# An Antibody Fv Against a STAS/SEC14 Domain-Containing Protein

An arginine on a strand gives this site its character, because acidic side chains crowd the neighbouring surface. A binder here has to deal with both signs of charge at close quarters. The target is a STAS/SEC14 domain-containing protein from a Verrucomicrobiota bacterium, and the binder is an antibody Fv, with one VH and one VL chain.

Target sequence: MMNPEPIEYTLRSYPRFPRYWYYPKFRLATWHPTGVLTDAVADQIIEFIEMQEHDQDELFDRYTDFSGLTKVRLKVNHIFEIARRRRSAREPVNSAFFADQPVTLSIAKMYEGLMERAMITVRVFEKRETAAEWLDVPLQILYPPSKKK

Starting design: VH: EVQLQESGPSLVKPSQTLSLTCSVTGDSVSRKSWSWIRKFPGNKLEYMGYIFNAGVTIYHPSLKSRISITRDTSKNQYYLQLNSVTTEDTATYYCASTRLDVWGAGTTVTVSS VL: DIVLTQSPATLSVTPGDSVSLSCRASQSRNFRKHWYQQKSHESPRLLIKYVNILESGIPSRFSGSGSGTDFTLSINSVETEDFGMYFCQQEKGSLKTFGGGTKLEIK

Structures and outcomes alike are computed, not measured: each verdict rests on how a model judges the interface it has predicted. Residues are numbered sequentially along each chain.

The arginine is the target's R27. Near it lie the target's D55, D57, E58, D61 and E91, along with the less polar Y22, P24, L59 and P92. In the starting design, VH R99 reaches D57 and E91, VL R32 pairs with D61, and VL E91 pairs with R27. Each design below alters the working design, meaning the best one so far.

## VH A54S and VH T98I

VH A54, in CDR-H2, makes only marginal contact with the target's I7. VH T98, in CDR-H3, rests against the target's E58. Is binding lost with A54S and T98I together?

Yes, binding is predicted to decline, and the starting design remains the working design. S54 finds no lasting partner. I98 touches both D57 and E58, while VH I58 loses its contact with K25. A likely reason is that a purely nonpolar side chain offers little to two acids, though the pair of substitutions cannot be separated here.

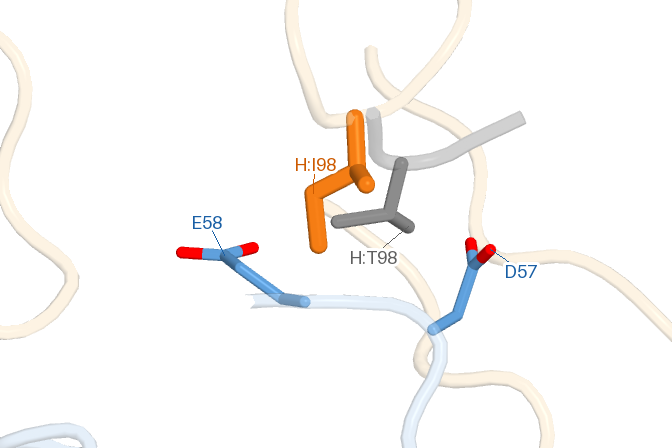
Close-up of VH T98I near the target's D57 and E58, with the old side chain gray, the new one orange and the target's residues blue. These views use one predicted model apiece and draw its polar contacts as dashes; the text counts only contacts that most of the models share.

## VH Y50R

VH Y50, in CDR-H2, has slight contact with the target's P24 and E58. Were the binder to carry Y50R, how would it fare against the target relative to the working design?

Likely better, by prediction, so R50 is carried forward. It forms a salt bridge with E58, although it also sits near the like-charged R27, and VL Y50 loses its contact with L59. The new pairing of opposite charges probably outweighs those costs.

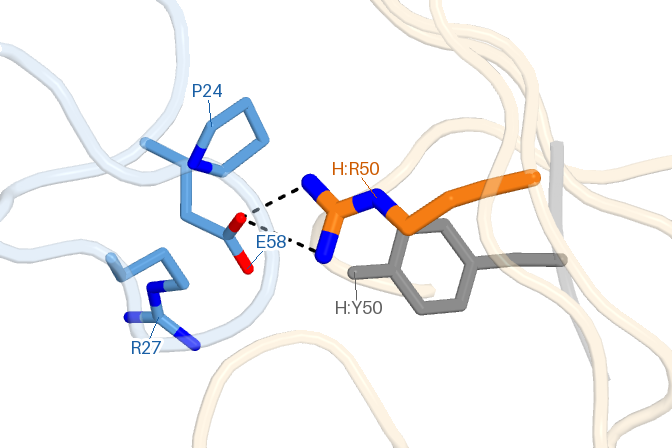
Close-up of VH Y50R with the target's P24, R27 and E58.

## VL Y50G and VL S94E

VL Y50, in CDR-L2, lies against the target's P92. VL S94, in CDR-L3, bonds through its side chain to the backbone of P24, pairs backbone to backbone with K25, and touches K25 as well. Is the binding of the binder to the target lower or higher after Y50G and S94E?

Much lower, according to the prediction, and the working design stands. The model settles on no clear placement, so there are no new contacts to read. Glycine has no ring to set against P92, which may be part of the trouble. The share owed to E94 is unknown.

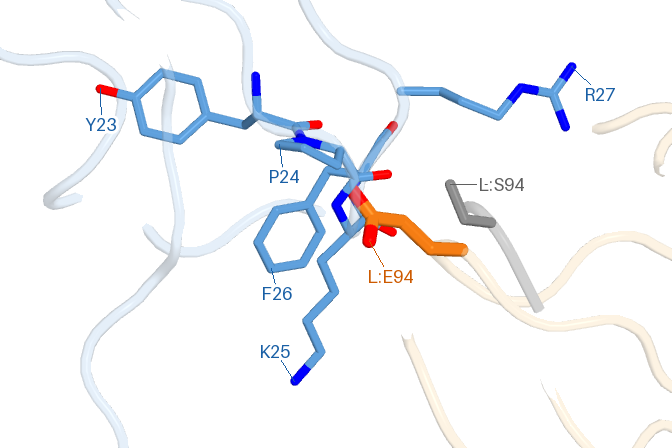
Close-up of VL S94E, laid onto the earlier design's pose, with the target's Y23, P24, K25, F26 and R27.

## VH T98M, VL R29K and VL G93L

VH T98 rests against the target's E58. VL R29, in CDR-L1, has no steady partner, and VL G93, in CDR-L3, gives a backbone hydrogen bond to R27. We would like to know, if possible, whether the variant with all three substitutions should be considered a downgrade from the working design.

Yes, a severe one by prediction, and it is set aside. The binder is not placed with any confidence. Leucine adds bulk where glycine had no side chain, which may disturb the contact with R27, but three changes came at once and none can be singled out.

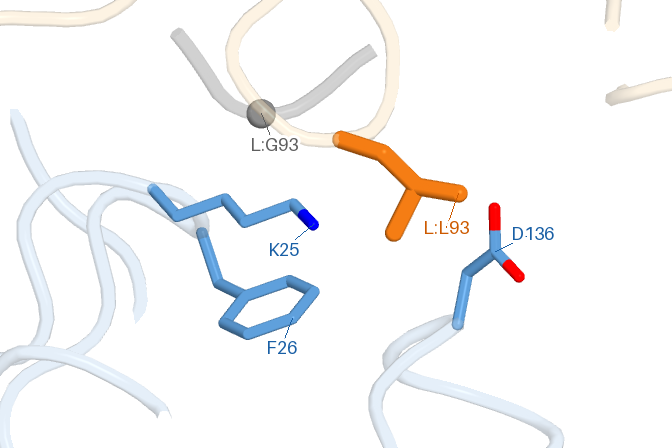
Close-up of VL G93L, laid onto the earlier design's pose, with the target's K25, F26 and D136.

## VL Y50F

VL Y50 again lies against the target's P92. The substitution removes only the ring's hydroxyl. Is binding lost with Y50F?

No, the prediction is that it's gained, and F50 joins the working design. The ring now touches E91 as well as P92. A less polar ring probably suits the surface of a proline better, and since nothing else changed, the gain belongs to this substitution.

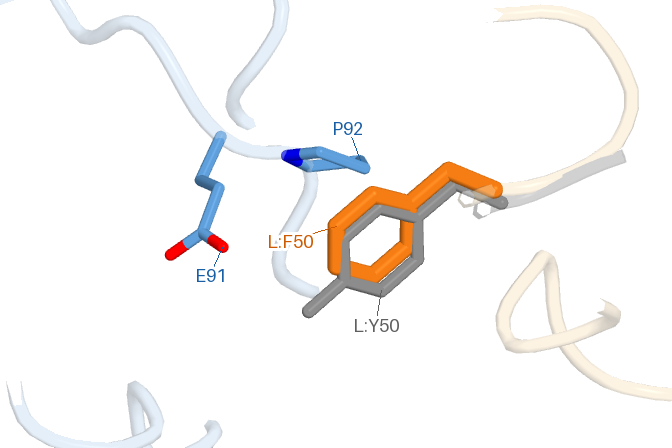
Close-up of VL Y50F with the target's E91 and P92.

## VL G93Y and VL S94D

VL G93 gives its backbone hydrogen bond to the target's R27. VL S94 bonds through its side chain to the backbone of P24 and pairs backbone to backbone with K25. Were the binder to carry G93Y and S94D, how would it fare relative to the working design?

Likely far worse, on the model's reckoning, so neither is kept. No trustworthy arrangement emerges. As with leucine earlier, a large side chain replaces glycine at 93, and crowding is a reasonable suspicion. Aspartate at 94 may contribute too.

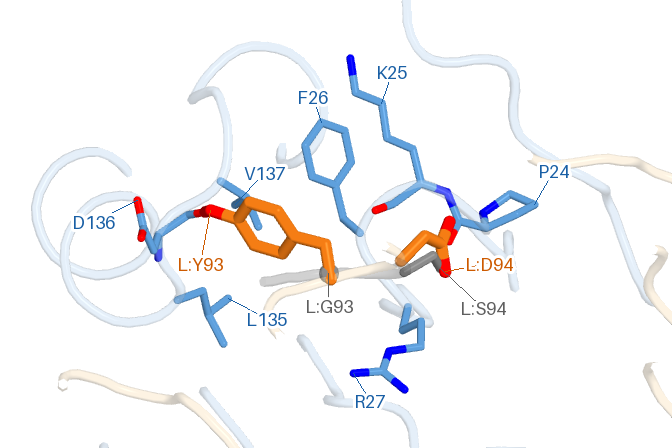
Close-up of VL G93Y and S94D, laid onto the earlier design's pose, with the target's P24, K25, F26, R27, L135, D136 and V137.

## VH A54S

VH A54 now grazes the target's R12 and does little else. Is the binding of the binder to the target lower or higher after A54S?

Neither; it is predicted to be essentially the same, and the working design keeps A54. S54 has no steady contact of its own. Elsewhere, VH S33 gains a backbone hydrogen bond to D57, and VH T98 gains a hydrogen bond to D57, yet no overall benefit appears. The change is small and lies at a thinly contacted spot, which probably explains its mild effect.

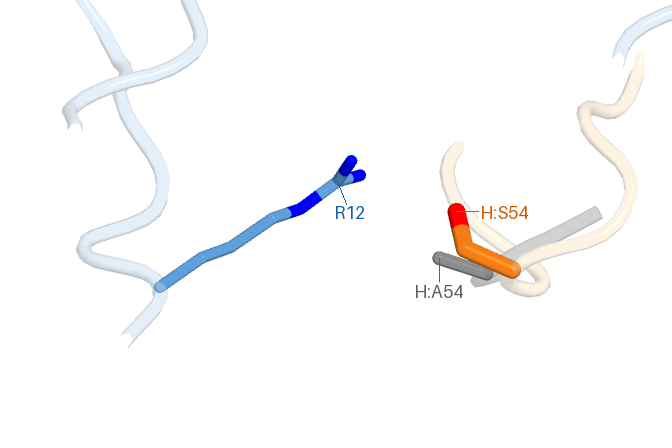
Close-up of VH A54S with the target's R12.

## VH R99Q and VL F31V

VH R99, in CDR-H3, bonds through its side chain to the backbone of the target's D57, lies along D57, and forms a salt bridge with E91. VL F31, in CDR-L1, covers P92, V93 and N94. We would like to know, if possible, whether the R99Q and F31V variant is a downgrade from the working design.

Yes, a large downgrade by prediction, and it goes no further. The model cannot place the complex with confidence. Glutamine carries no charge and so cannot keep the salt bridge with E91, a likely contributor, though the smaller valine may matter as well.

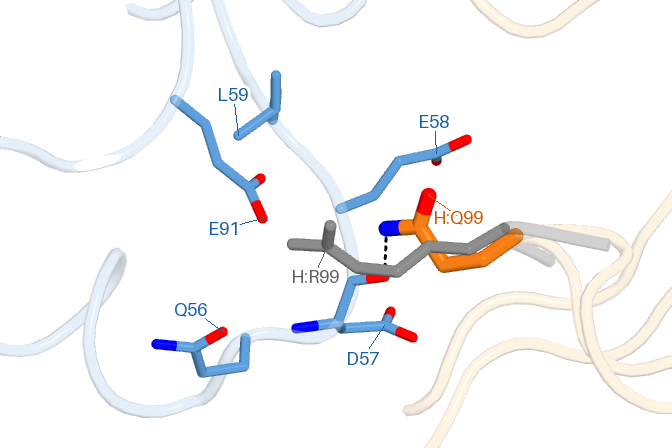
Close-up of VH R99Q with the target's Q56, D57, E58, L59 and E91.

## VH R50Y, VH F52H and VH N53K

All three sit in CDR-H2. VH R50 has its salt bridge with the target's E58 and its uneasy closeness to R27. VH F52 lies against P24, and VH N53 touches nothing steadily. Is binding lost with this trio?

No, it's predicted to be gained, and all three are carried forward. Y50 holds E58 by a hydrogen bond and by direct contact. H52 meets Y22 and also hydrogen-bonds to E58. K53 bonds to Q52 and forms a salt bridge with D55. VH S33, A54 and T98 gain contacts with D57, I7 and D57 respectively, while VL K96 gives up its salt bridge with E58. Placing a positive charge beside D55 is a plausible source of the gain, but the trio shares the credit.

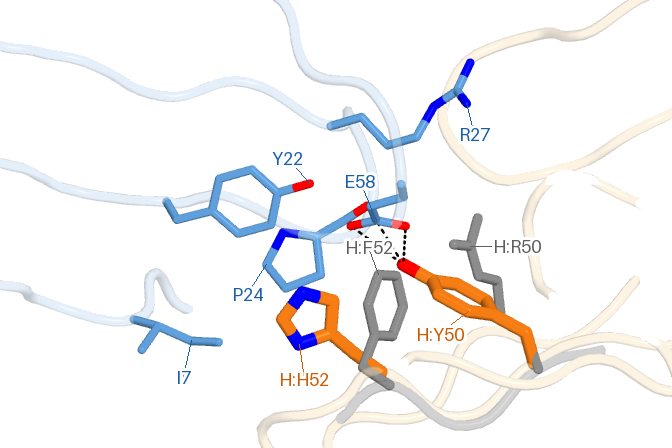
Close-up of VH R50Y and F52H with the target's I7, Y22, P24, R27 and E58.

## VH S33Y and VL F50Y

VH S33, in CDR-H1, reaches the target's D57 through both its backbone and its side chain. VL F50 lies against L59 and P92. Were the binder to carry S33Y and F50Y, how would it fare against the target relative to the working design?

Likely far worse, the model predicts, and the working design is unchanged. Y33 actually picks up contacts with Q56, D57 and E58, and VL Y50 still meets L59 and P92. But VH Y50 lets go of E58, and VH H52 lets go of Y22. The bulk of tyrosine at 33 may push these neighbours aside, though the contribution of F50Y is not isolated.

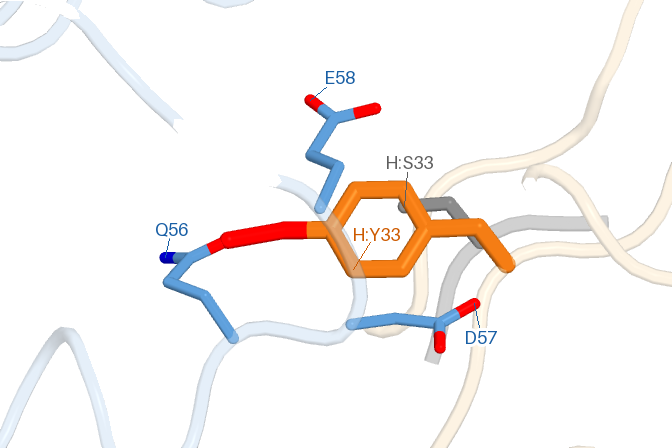
Close-up of VH S33Y with the target's Q56, D57 and E58.

## VH A54S and VH I58V

VH A54 now touches the target's I7, and VH I58, also in CDR-H2, lies against K25. Is the binding of the binder to the target lower or higher after A54S and I58V?

Higher, by prediction, and both enter the working design. S54 now meets T10, and V58 touches P24 as well as K25. The slightly smaller valine may fit this edge better. A54S made no difference alone in an earlier background, which hints at I58V without proving it.

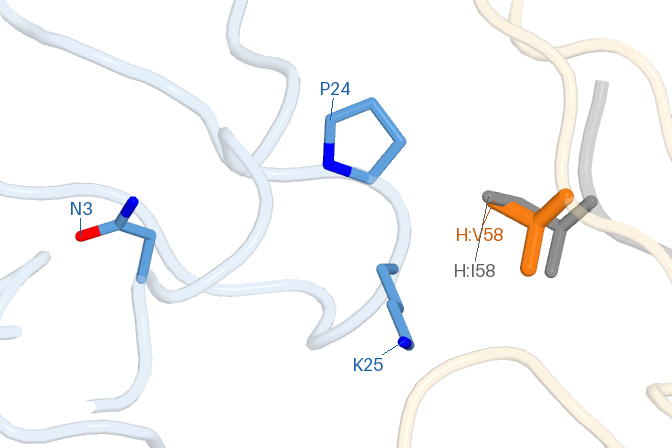
Close-up of VH I58V with the target's N3, P24 and K25.

## VH V56H, VH T98R and VL E91G

VH V56, in CDR-H2, lies against the target's E8 and P24. VH T98 touches D57 and E58, and VL E91, in CDR-L3, forms a salt bridge with R27. We would like to know, if possible, whether this triple variant is a downgrade from the working design.

Yes, a steep one in the model's view, and it is dropped. No dependable pose is found. Glycine at VL 91 cannot form a salt bridge with R27, a probable cost. The positive charge of R98, attractive on paper beside two acids, does not rescue the design.

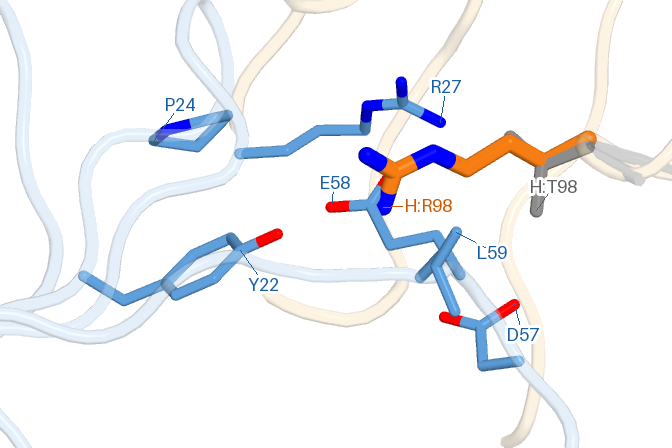
Close-up of VH T98R, laid onto the earlier design's pose, with the target's Y22, P24, R27, D57, E58 and L59.

## VH V58W, VH T98H and VL I53Y

VH V58 lies against the target's P24 and K25, VH T98 against D57 and E58. VL I53, in CDR-L2, only brushes M119. Is binding lost with these three?

Yes, a large decline is predicted, and the working design holds. The interface is not resolved with confidence. Tryptophan is far larger than valine and may not fit at 58, but the contacts cannot confirm this or apportion the blame.

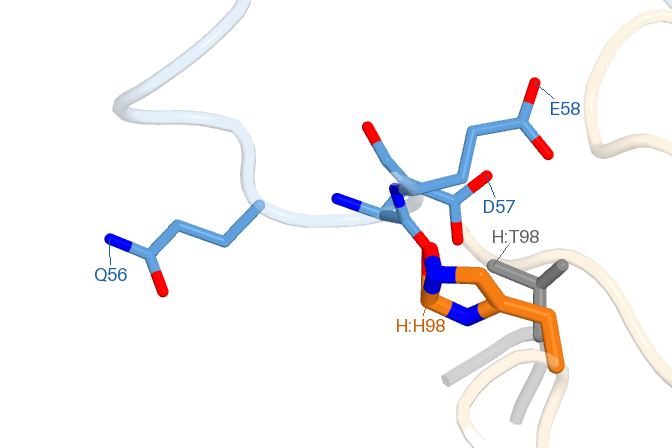
Close-up of VH T98H with the target's Q56, D57 and E58.

## VH K32I, VH H52K and VH T98Y

VH K32, in CDR-H1, lies along the target's D57. VH H52 covers Y22 and P24, and VH T98 touches D57 and E58. Were the binder to carry all three substitutions, how would it fare relative to the working design?

Likely far worse, by prediction, so none is adopted. Again the model commits to no arrangement. Isoleucine at 32 removes a positive charge from beside D57, one plausible loss among three changes.

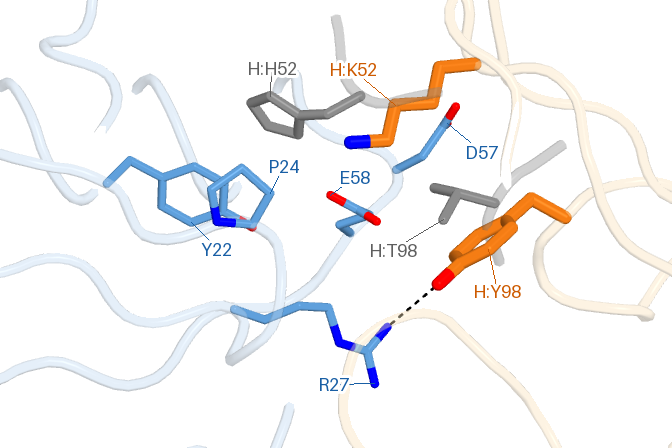
Close-up of VH H52K and T98Y with the target's Y22, P24, R27, D57 and E58.

## VH K53N, VH T98N and VL F50Y

VH K53 bonds to the target's Q52 and forms a salt bridge with D55. VH T98 touches D57 and E58, and VL F50 lies against L59 and P92. Is binding lower or higher after this trio?

Lower, the model predicts, and the working design stays. N53 merely skims D55 and Q56. N98 hydrogen-bonds to E58, VL Y50 keeps the contacts of F50, and VH R99 loses touch with Q56. Neutral asparagine cannot replace lysine's salt bridge with D55, which probably accounts for some of the drop.

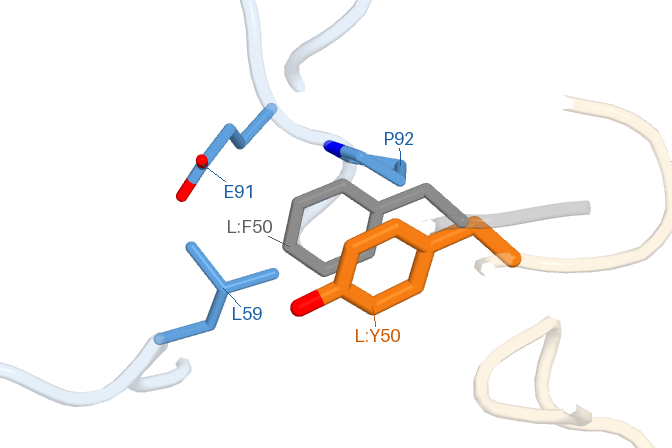
Close-up of VL F50Y with the target's L59, E91 and P92.

## VL R32D

VL R32, in CDR-L1, forms a salt bridge with the target's D61 while sitting near the like-charged R27. We would like to know, if possible, whether the R32D variant is a downgrade from the working design.

Yes, a large one by prediction, and R32 is retained. D32 has no steady contact, and VH K53, T98 and R99 lose contacts with Q52, E58 and Q56. The substitution sets a negative charge near D61, where repulsion is likely. It was made alone, so the effect is its own.

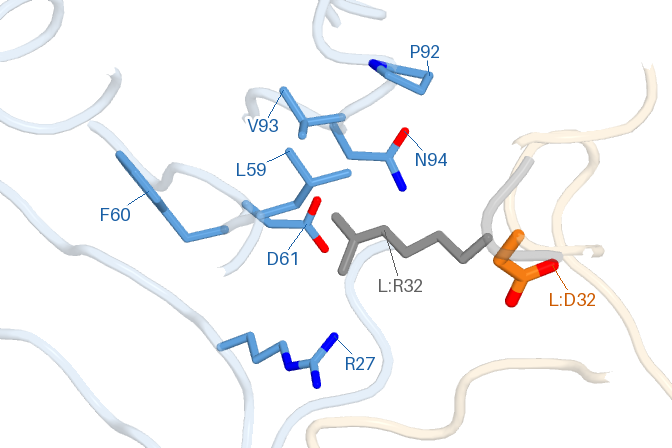
Close-up of VL R32D with the target's R27, L59, F60, D61, P92, V93 and N94.

## VH T98H and VL R29K

VH T98 touches the target's D57 and E58, and VL R29 now forms a salt bridge with D136. Is binding lost with T98H and R29K?

Yes, binding is predicted to decline, and the working design is kept. H98 hydrogen-bonds to E58 and lies against it, but no longer meets D57. K29 stays beside D136 without a clear salt bridge. That weaker pairing may contribute, though the two substitutions are not separated.

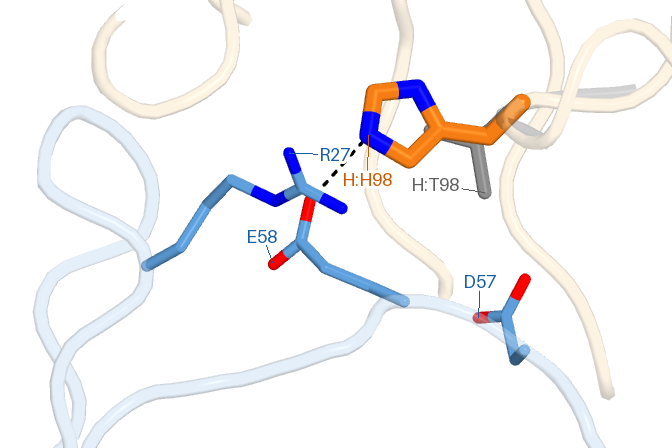
Close-up of VH T98H with the target's R27, D57 and E58.

## The best design overall

The best design is the one that took in VH A54S and I58V. It differs from the start by VH F52H, N53K, A54S and I58V and by VL Y50F; VH 50 is tyrosine again. It is predicted to bind far better than the starting design.

Final design: VH: EVQLQESGPSLVKPSQTLSLTCSVTGDSVSRKSWSWIRKFPGNKLEYMGYIHKSGVTVYHPSLKSRISITRDTSKNQYYLQLNSVTTEDTATYYCASTRLDVWGAGTTVTVSS VL: DIVLTQSPATLSVTPGDSVSLSCRASQSRNFRKHWYQQKSHESPRLLIKFVNILESGIPSRFSGSGSGTDFTLSINSVETEDFGMYFCQQEKGSLKTFGGGTKLEIK

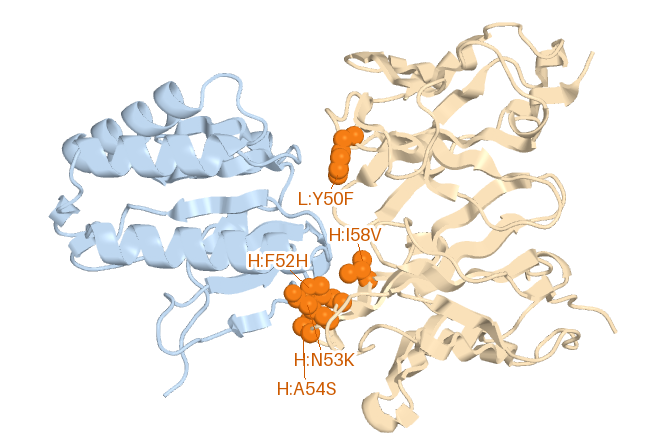
The whole final complex, with the target pale blue, the binder pale orange, and the side chains that differ from the start as orange spheres.

## What this target wants from a binder

The predictions favor positive side chains set against the target's acids. VL R32, facing D61, has the clearest support, since reversing its charge alone was costly. VH K53 beside D55 and VH R99 beside D57 and E91 follow the same logic, but were tested only in company. VL E91 answers the target's R27 with the opposite charge, again without an isolated test.

At VL 50 the predictions favor an aromatic ring against L59 and P92, with phenylalanine better than tyrosine in the one direct comparison. At VH 50, both arginine and tyrosine appeared in improved designs, each engaging E58.

Small residues seem to matter where space looks short: glycine at VL 93, serine at VL 94 and VH 33, valine at VH 58. VH T98 deserves particular caution. Isoleucine, methionine, arginine, histidine, tyrosine and asparagine all appeared there in designs predicted to be worse, always alongside other changes, and even a new hydrogen bond to E58 did not help.

What to avoid, then, is an acid facing D61, bulk at the tight positions, and the assumption that more contacts at one residue mean a better interface.